Student: How does a small helical protein grip a surface where greasy and aromatic side chains lie among charged ones? The target is a reverse transcriptase zinc-binding domain-containing protein from Paniceae.

The target sequence is: MNLPSYHCVLCVQQEEETIQHLFFECPFSQACWIFLGIQWNLSLPPLDMVITSRENFGSTIFREIVILATWSIWCHRNSIIFDNKNLSFMAWRASFVREMDLVTLRAKPVVKEQINSFFE

The starting minibinder, two helices joined by a loop, is: EKFLKIILKKFQKKIGEKAKEKILDFLVKGDDDDDDDDDFDKLFLKFFKTMQYFLKLVKFFEEE

Co-folded model of the target and the binder:
Amino acid sequence: MNLPSYHCVLCVQQEEETIQHLFFECPFSQACWIFLGIQWNLSLPPLDMVITSRENFGSTIFREIVILATWSIWCHRNSIIFDNKNLSFMAWRASFVREMDLVTLRAKPVVKEQINSFFE
Amino acid sequence: EKFLKIILKKFQKKIGEKAKEKILDFLVKGDDDDDDDDDFDKLFLKFFKTMQYFLKLVKFFEEE
């Protein structure tokens, strides 16, 4: 592993690693959001972007999904840098599902049912 | 150098984990109040600012 490189490890295009790129612009992360059905309008101010995406998504579990998907992207990036793992959408998805299962254990009954319905 | 890499690994994982858990605790405690969505949006954006701060720290230590 070469830590002096400041390029995104999730990115085939080898763009500089910034928060904006890592979570929103990177093709890997865009694939994650597409899988979840979440659309970000990156031309909007950050707060308006979040509000608009929540309204467009229309699910009551938007907040749980976006924080855990974001966290799972961060964890996958760390696994590549520090744990010698390979870039893998399936690994990200497995991590995301695991985190959603853990939140489901803590959730109120209405939220548990909404999470279960979303994942079939 | 090896020691520094171990510390940076733990630092990045632990601090991101604290920020995530703060937001999850907010979500678990909240009711179906519309004001909770506004508070979430601000916390979610703060999560990214926290992560950006740690990326800057990592670059600073690696340039040393």

Tutor: It has to cover the nonpolar patches while leaving the charges water or a partner. All structures and binding effects here are inferred by computation, not observed. Each mutant is built from the best design so far and compared with it, and every swap is in the binder.

Student: Take p.Val28Thr with p.Leu45Trp. Val28 touches target Arg106, and Leu45 rests against target Pro46, Leu47 and Val50.

Tutor: Computed binding goes down, so both are dropped. The mutant has no reliable placement on the target. Tryptophan may be too bulky, or threonine too polar.

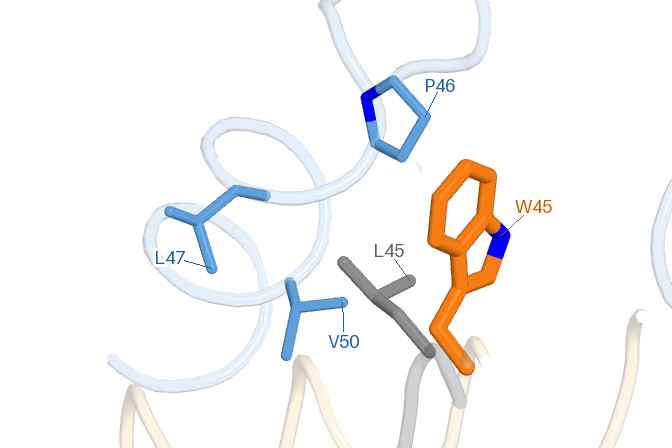
The p.Leu45Trp swap overlaid on the earlier pose near target Pro46, Leu47 and Val50, with the old side chain gray, the new one orange and target residues blue. Dashes in these pictures mark polar contacts in a single prediction; the text goes by what most predictions agree on, which may be fewer bonds.

Student: What about p.Asp37Asn and p.Leu55Ile? Asp37 forms salt bridges with target Arg54 and Arg63, while Leu55 meets target Ile19 and Trp74.

Tutor: The pair is computed to be favorable and is carried forward. Asn37 gives up the salt bridges but still touches Arg54. Ile55 keeps both neighbors and adds target Glu17, perhaps because its branching fits better, though either swap could be responsible.

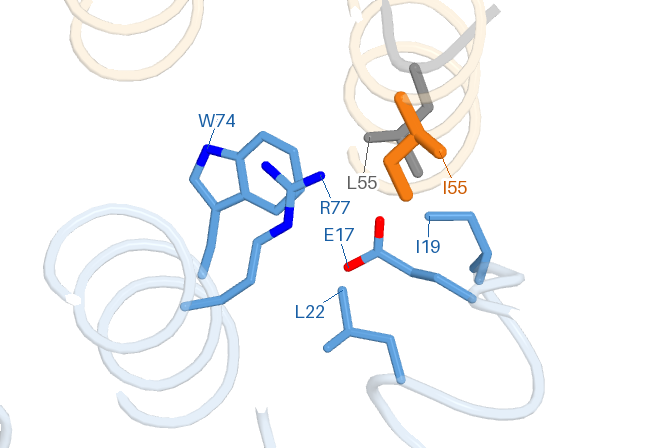
The p.Leu55Ile swap beside target Glu17, Ile19 and Trp74.

Student: Next come p.Lys20His and p.Glu63Tyr. Lys20 lies against target Trp71 and pairs with target Glu99; binder Glu63 has no steady partner.

Tutor: Computed binding goes down sharply, and neither stays. No dependable complex emerges. Histidine is shorter and mostly neutral, so it probably cannot replace the salt bridge, but the tyrosine may contribute too.

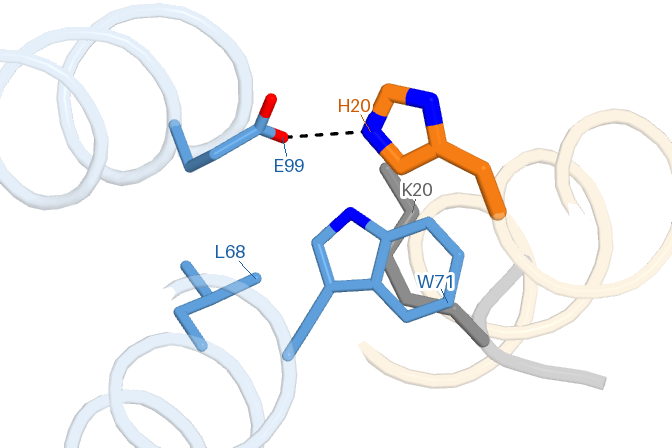
The p.Lys20His swap near target Leu68, Trp71 and Glu99.

Student: And p.Asn37Asp alone, restoring the charge where Asn37 touches target Arg54?

Tutor: It is inferior by the score, so Asn37 remains. The mutant's placement is uncertain. This suggests that the neutral amide helps, perhaps by easing repulsion within the binder's aspartate-rich stretch.

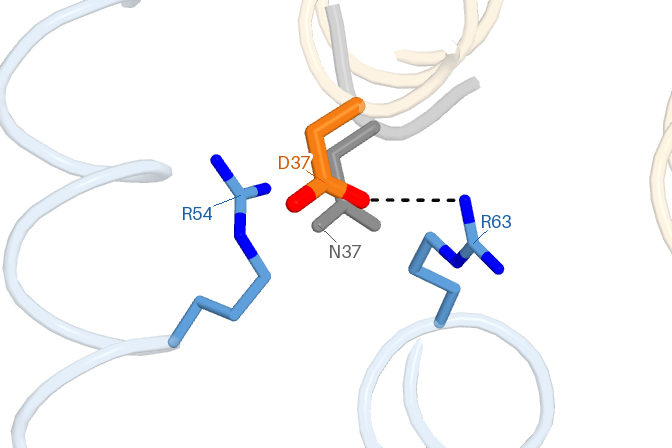
The p.Asn37Asp swap near target Arg54 and Arg63.

Student: How does p.Phe54Leu fare? Phe54 leans on target Trp74.

Tutor: Computed binding goes up, and this becomes the best design so far. Leu54 still meets Trp74, while binder Phe40 loses target Ile67. The contacts don't explain the gain, but an aromatic ring seems unnecessary here.

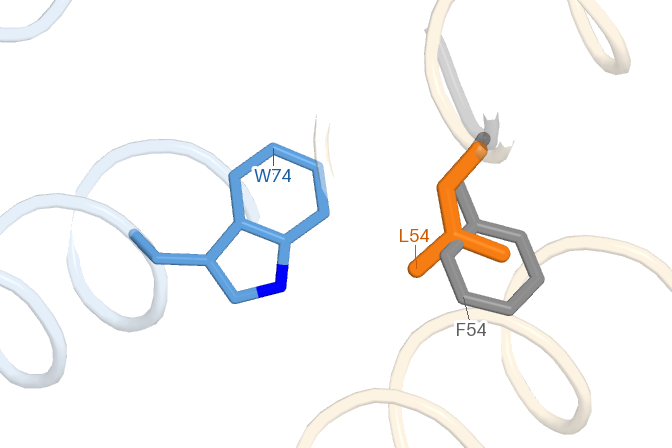
The p.Phe54Leu swap beside target Trp74.

Student: Consider p.Lys20Tyr with p.Phe44Met. Lys20 has target Trp71 and Glu99, and Phe44 sits among target Val50, Val66, Ile67 and Thr70.

Tutor: This is computed to be strongly unfavorable and is discarded. It yields no trustworthy pose. Tyrosine removes a positive charge and methionine removes a broad ring from a greasy patch, so either could account for it.

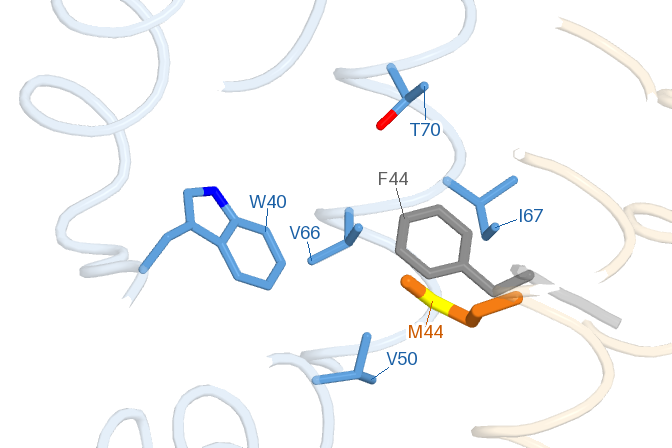
The p.Phe44Met swap among target Trp40, Val50, Val66, Ile67 and Thr70.

Student: What of p.Lys9Arg, p.Glu17Trp and p.Val58Tyr? Lys9 contacts target Phe82 and Asp83, binder Glu17 touches target Trp71, and Val58 has no regular contact.

Tutor: The mutant is superior by the score, and all three are kept. Arg9 retains Phe82 and the Asp83 salt bridge, Trp17 meets Trp71, and Tyr58 reaches target Ile81 and Phe82. Covering more nonpolar surface plausibly helps, though no swap is isolated.

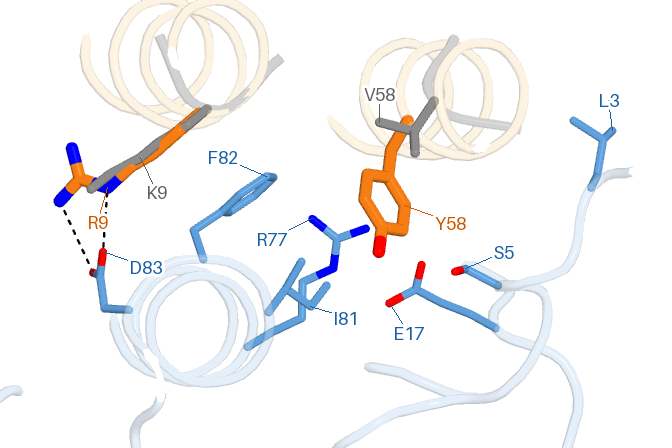
The p.Val58Tyr and p.Lys9Arg swaps near target Ile81, Phe82 and Asp83.

Student: Then p.Lys5Phe and p.Glu62Leu? Lys5 touches target Phe82 and hydrogen-bonds to the backbone of target Ile81. Glu62 has no lasting contact.

Tutor: Computed binding goes up, so both join the design. Phe5 gives up the hydrogen bond but keeps Phe82, and Leu62 settles against target Ser5 and Tyr6. These aromatic neighbors may suit nonpolar partners better than charged ones.

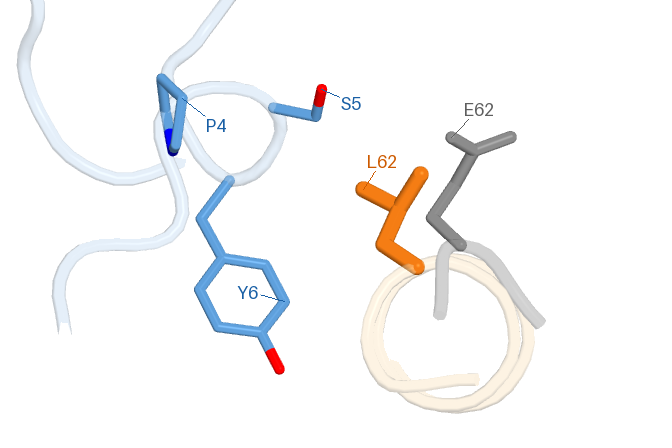
The p.Glu62Leu swap beside target Pro4, Ser5 and Tyr6.

Student: Suppose we take p.Lys20Arg and p.Leu27Phe. Lys20 still has target Trp71 and Glu99, and Leu27 lies along target Arg63 and Glu64.

Tutor: That is far inferior by the score, and both are left behind. Yet Arg20 keeps both partners, and Phe27 adds target Ile67. The contacts don't explain the drop; the larger side chains may fit less comfortably.

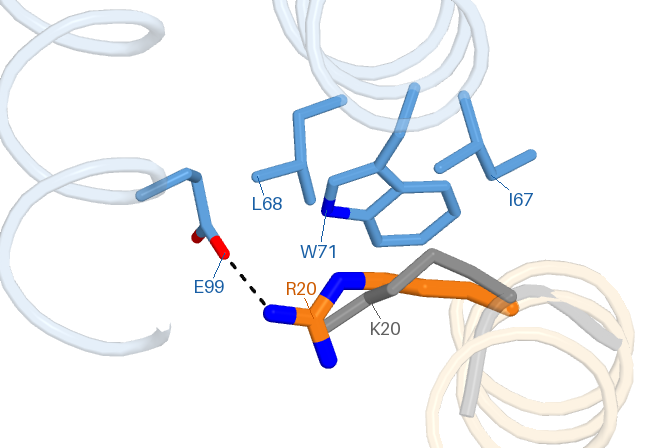
The p.Lys20Arg swap near target Trp71 and Glu99.

Student: What happens with p.Phe44Asp and p.Phe48Ala? Phe44 covers target Val50, Val66 and Ile67; Phe48 covers target Ile19, Phe23, Phe24 and Thr70.

Tutor: Computed binding goes down steeply, and the phenylalanines stay. The mutant finds no convincing position. Aspartate would put a charge on a greasy surface and alanine would leave a hollow, both likely costly.

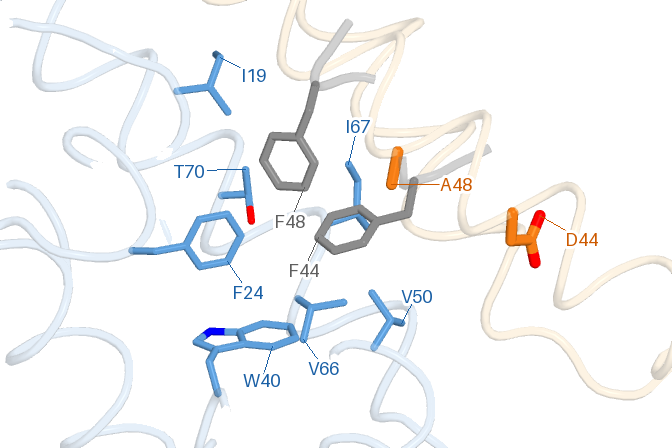
The p.Phe48Ala and p.Phe44Asp swaps overlaid on the earlier pose near target Ile19, Phe24, Val50, Val66 and Ile67.

Student: How about p.Leu27Phe, p.Asp36Ser and p.Phe44Met? Leu27 meets target Arg63 and Glu64, Asp36 grazes that same arginine, and Phe44 has target Val50, Val66 and Ile67.

Tutor: The set is computed to be very unfavorable and is not kept. Phe27 holds only Arg63, Ser36 has no steady partner, and Met44 loses Val50. Binder Phe40 and Asp41 also lose contacts, suggesting that this part of the interface loosens.

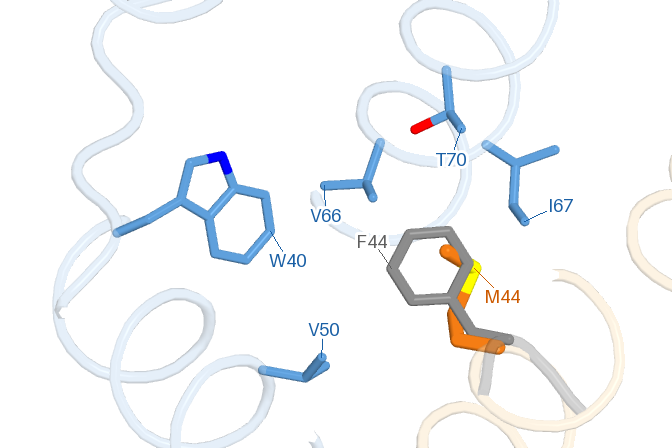
The p.Phe44Met swap near target Val50, Val66 and Ile67.

Student: And p.Val28Ile with p.Phe40Leu? Val28 touches target Arg106, while Phe40 rests on target Arg63 and Val66.

Tutor: Computed binding is about level, so the best design so far stands. Ile28 adds target Val103, Ala107 and Val111, plus a backbone hydrogen bond with target Lys108, but Leu40 loses Val66. Gain and loss may cancel.

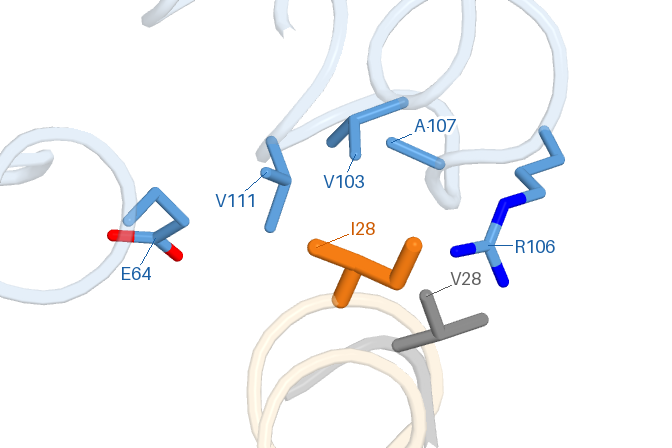
The p.Val28Ile swap among target Val103, Arg106, Ala107 and Val111.

Student: Next is p.Phe40His with p.Leu62Tyr. Phe40 has target Arg63 and Val66, and Leu62 has target Ser5 and Tyr6.

Tutor: The score rates them about even with the best design so far, and neither is adopted. His40 keeps only Arg63, and Tyr62 shifts to target Leu3. Both positions appear fairly tolerant.

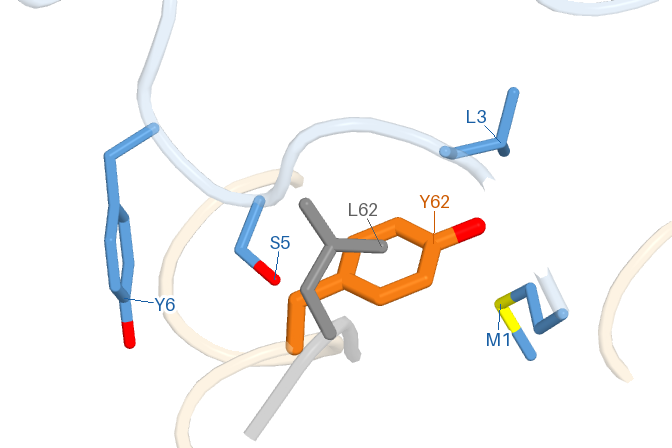
The p.Leu62Tyr swap near target Leu3, Ser5 and Tyr6.

Student: What about p.Lys59Gly and p.Leu62Ala? Lys59 touches target Tyr6, pairs with target Glu16 and hydrogen-bonds to the backbone of target Glu17. Leu62 meets target Ser5 and Tyr6.

Tutor: They are computed to be roughly neutral and are not taken up. Gly59 only brushes target Pro4 and Tyr6, while Ala62 keeps Tyr6. The lost polar links may be worth little so close to water, or new contacts from binder Tyr58 and Phe60 may compensate.

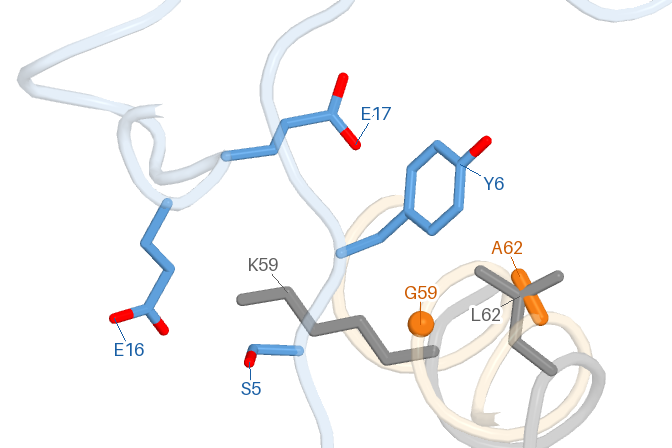
The p.Lys59Gly and p.Leu62Ala swaps near target Tyr6, Glu16 and Glu17.

Student: And p.Lys29Asn? Lys29 just skims target Lys108.

Tutor: Computed binding hardly moves, and Lys29 stays. Asn29 makes no steady contact, so this position probably contributes little.

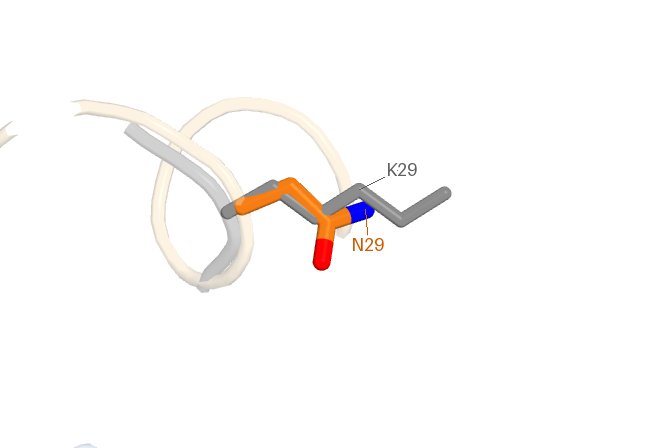
The p.Lys29Asn swap, with no target residue close enough to draw.

Student: Consider p.Gly16Asn, p.Leu27Phe and p.Val28Asp. Gly16 lightly touches target Trp71 and Trp74, Leu27 meets target Arg63 and Glu64, and Val28 meets target Arg106.

Tutor: The mutant is much inferior by the score and is set aside. Asn16 hydrogen-bonds to Trp74, Phe27 trades Arg63 for target Ile67, Leu68 and Val103, and Asp28 pairs with Arg106. However, binder Gln12 loses hydrogen bonds to target Trp74 and Arg77, and binder Lys13 loses its salt bridge to target Asp83. The first helix may be pushed out of position.

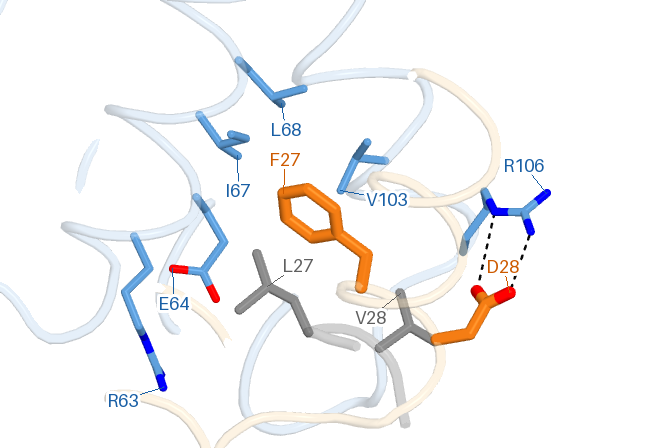
The p.Leu27Phe and p.Val28Asp swaps near target Glu64, Ile67, Leu68, Val103 and Arg106.

Student: What of p.Lys13Tyr, p.Phe44Leu and p.Met51Trp? Lys13 pairs with target Asp83, Phe44 covers target Val50, Val66 and Ile67, and Met51 touches target Phe23 and Trp74.

Tutor: Computed binding goes down heavily, so none is retained. Tyr13 exchanges the salt bridge for hydrogen bonds, Trp51 adds target Thr70 and Trp71, and Leu44 keeps only Val50. The bulky tryptophan may hold the helix away, or leucine may underfill its patch.

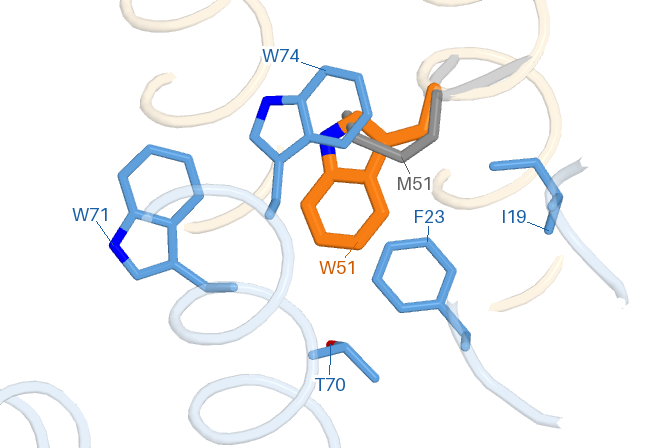
The p.Met51Trp swap among target Phe23, Thr70, Trp71 and Trp74.

Student: How do p.Ala19Leu and p.Gly30Ala fare? Ala19 has no steady partner, and the backbone of Gly30, in the loop, hydrogen-bonds to target Lys108.

Tutor: Together they are computed to be favorable and give the new best design so far. Leu19 still has no steady partner, and Ala30 keeps the hydrogen bond. Binder Asp31 gains a backbone hydrogen bond to target Arg63, and binder Lys13 reaches target Asn78. The benefit may be indirect, perhaps from a stiffer loop.

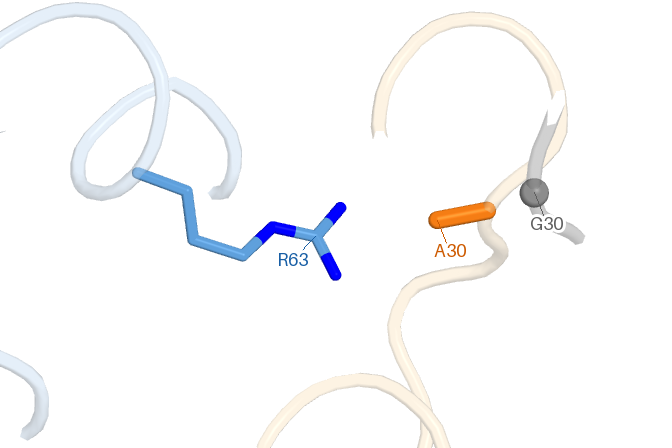
The p.Gly30Ala swap near target Arg63.

Student: And p.Leu27Phe with p.Val28Asp, leaving Gly16 alone? Leu27 touches target Arg63 and Glu64, and Val28 touches target Arg106.

Tutor: The pair is computed to be highly unfavorable and is rejected. Phe27 adds target Ile67, Leu68 and Val103, and Asp28 forms a salt bridge with Arg106, but binder Gln12 loses hydrogen bonds to target Trp74, Arg77 and Asn78. The disruption therefore does not require Asn16. Local gains seem to cost contacts farther along the helix.

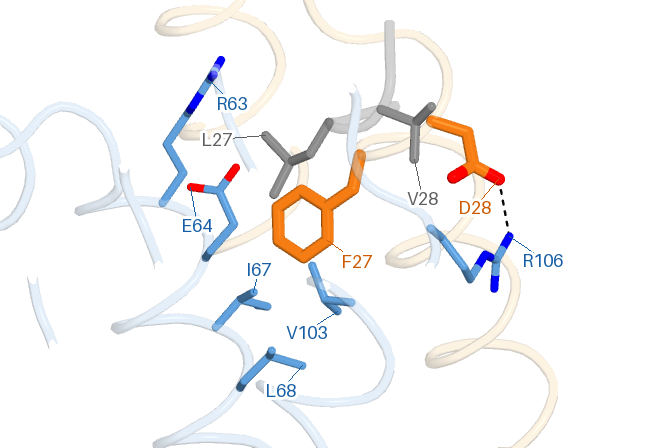
The p.Leu27Phe and p.Val28Asp swaps among target Arg63, Glu64, Ile67, Leu68, Val103 and Arg106.

Student: Which design comes out best overall?

Tutor: The one carrying p.Lys5Phe, p.Lys9Arg, p.Glu17Trp, p.Ala19Leu, p.Gly30Ala, p.Asp37Asn, p.Phe54Leu, p.Leu55Ile, p.Val58Tyr and p.Glu62Leu. It is far superior to the start by the score, and its interface is predicted with confidence.

Its sequence is: EKFLFIILRKFQKKIGWKLKEKILDFLVKADDDDDDNDDFDKLFLKFFKTMQYLIKLYKFFLEE

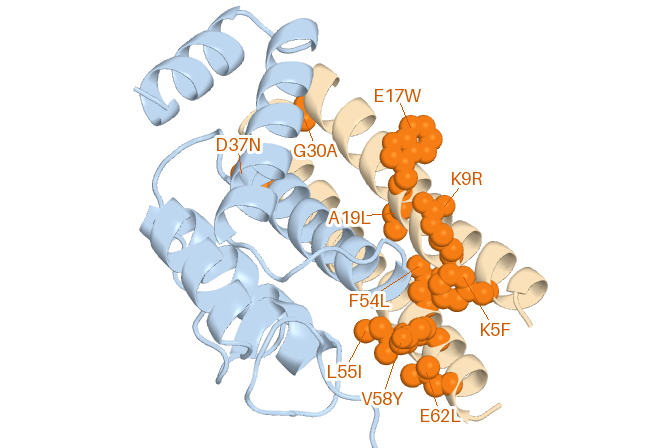
The final complex, with the target pale blue, the binder pale orange and side chains that differ from the start as orange spheres.

Student: So what does this target want from a binder?

Tutor: The predictions favor a nonpolar core. Binder Phe44, Phe47 and Phe48 cover the surface around target Phe23, Val50, Val66, Ile67 and Thr70, while binder Met51, Leu54 and Ile55 gather at target Trp74. Aromatic side chains at binder positions 5, 17 and 58 suit target Phe82, Trp71 and Ile81, although they arrive alongside other swaps.

Around that core, the predictions favor binder Lys20 facing target Glu99, positive side chains at 9 and 13 facing target Asp83, and the hydrogen bonds of binder Gln12. They prefer neutral asparagine at 37 and modest nonpolar side chains at 27 and 28. Binder positions 29, 40, 59 and 62 look more forgiving.

They argue against replacing Lys20 or Phe44, or putting phenylalanine at 27. Every such mutant is computed to be much worse, though each carries other swaps too. An extra contact or salt bridge is not enough to raise predicted binding when it unsettles the rest of the interface.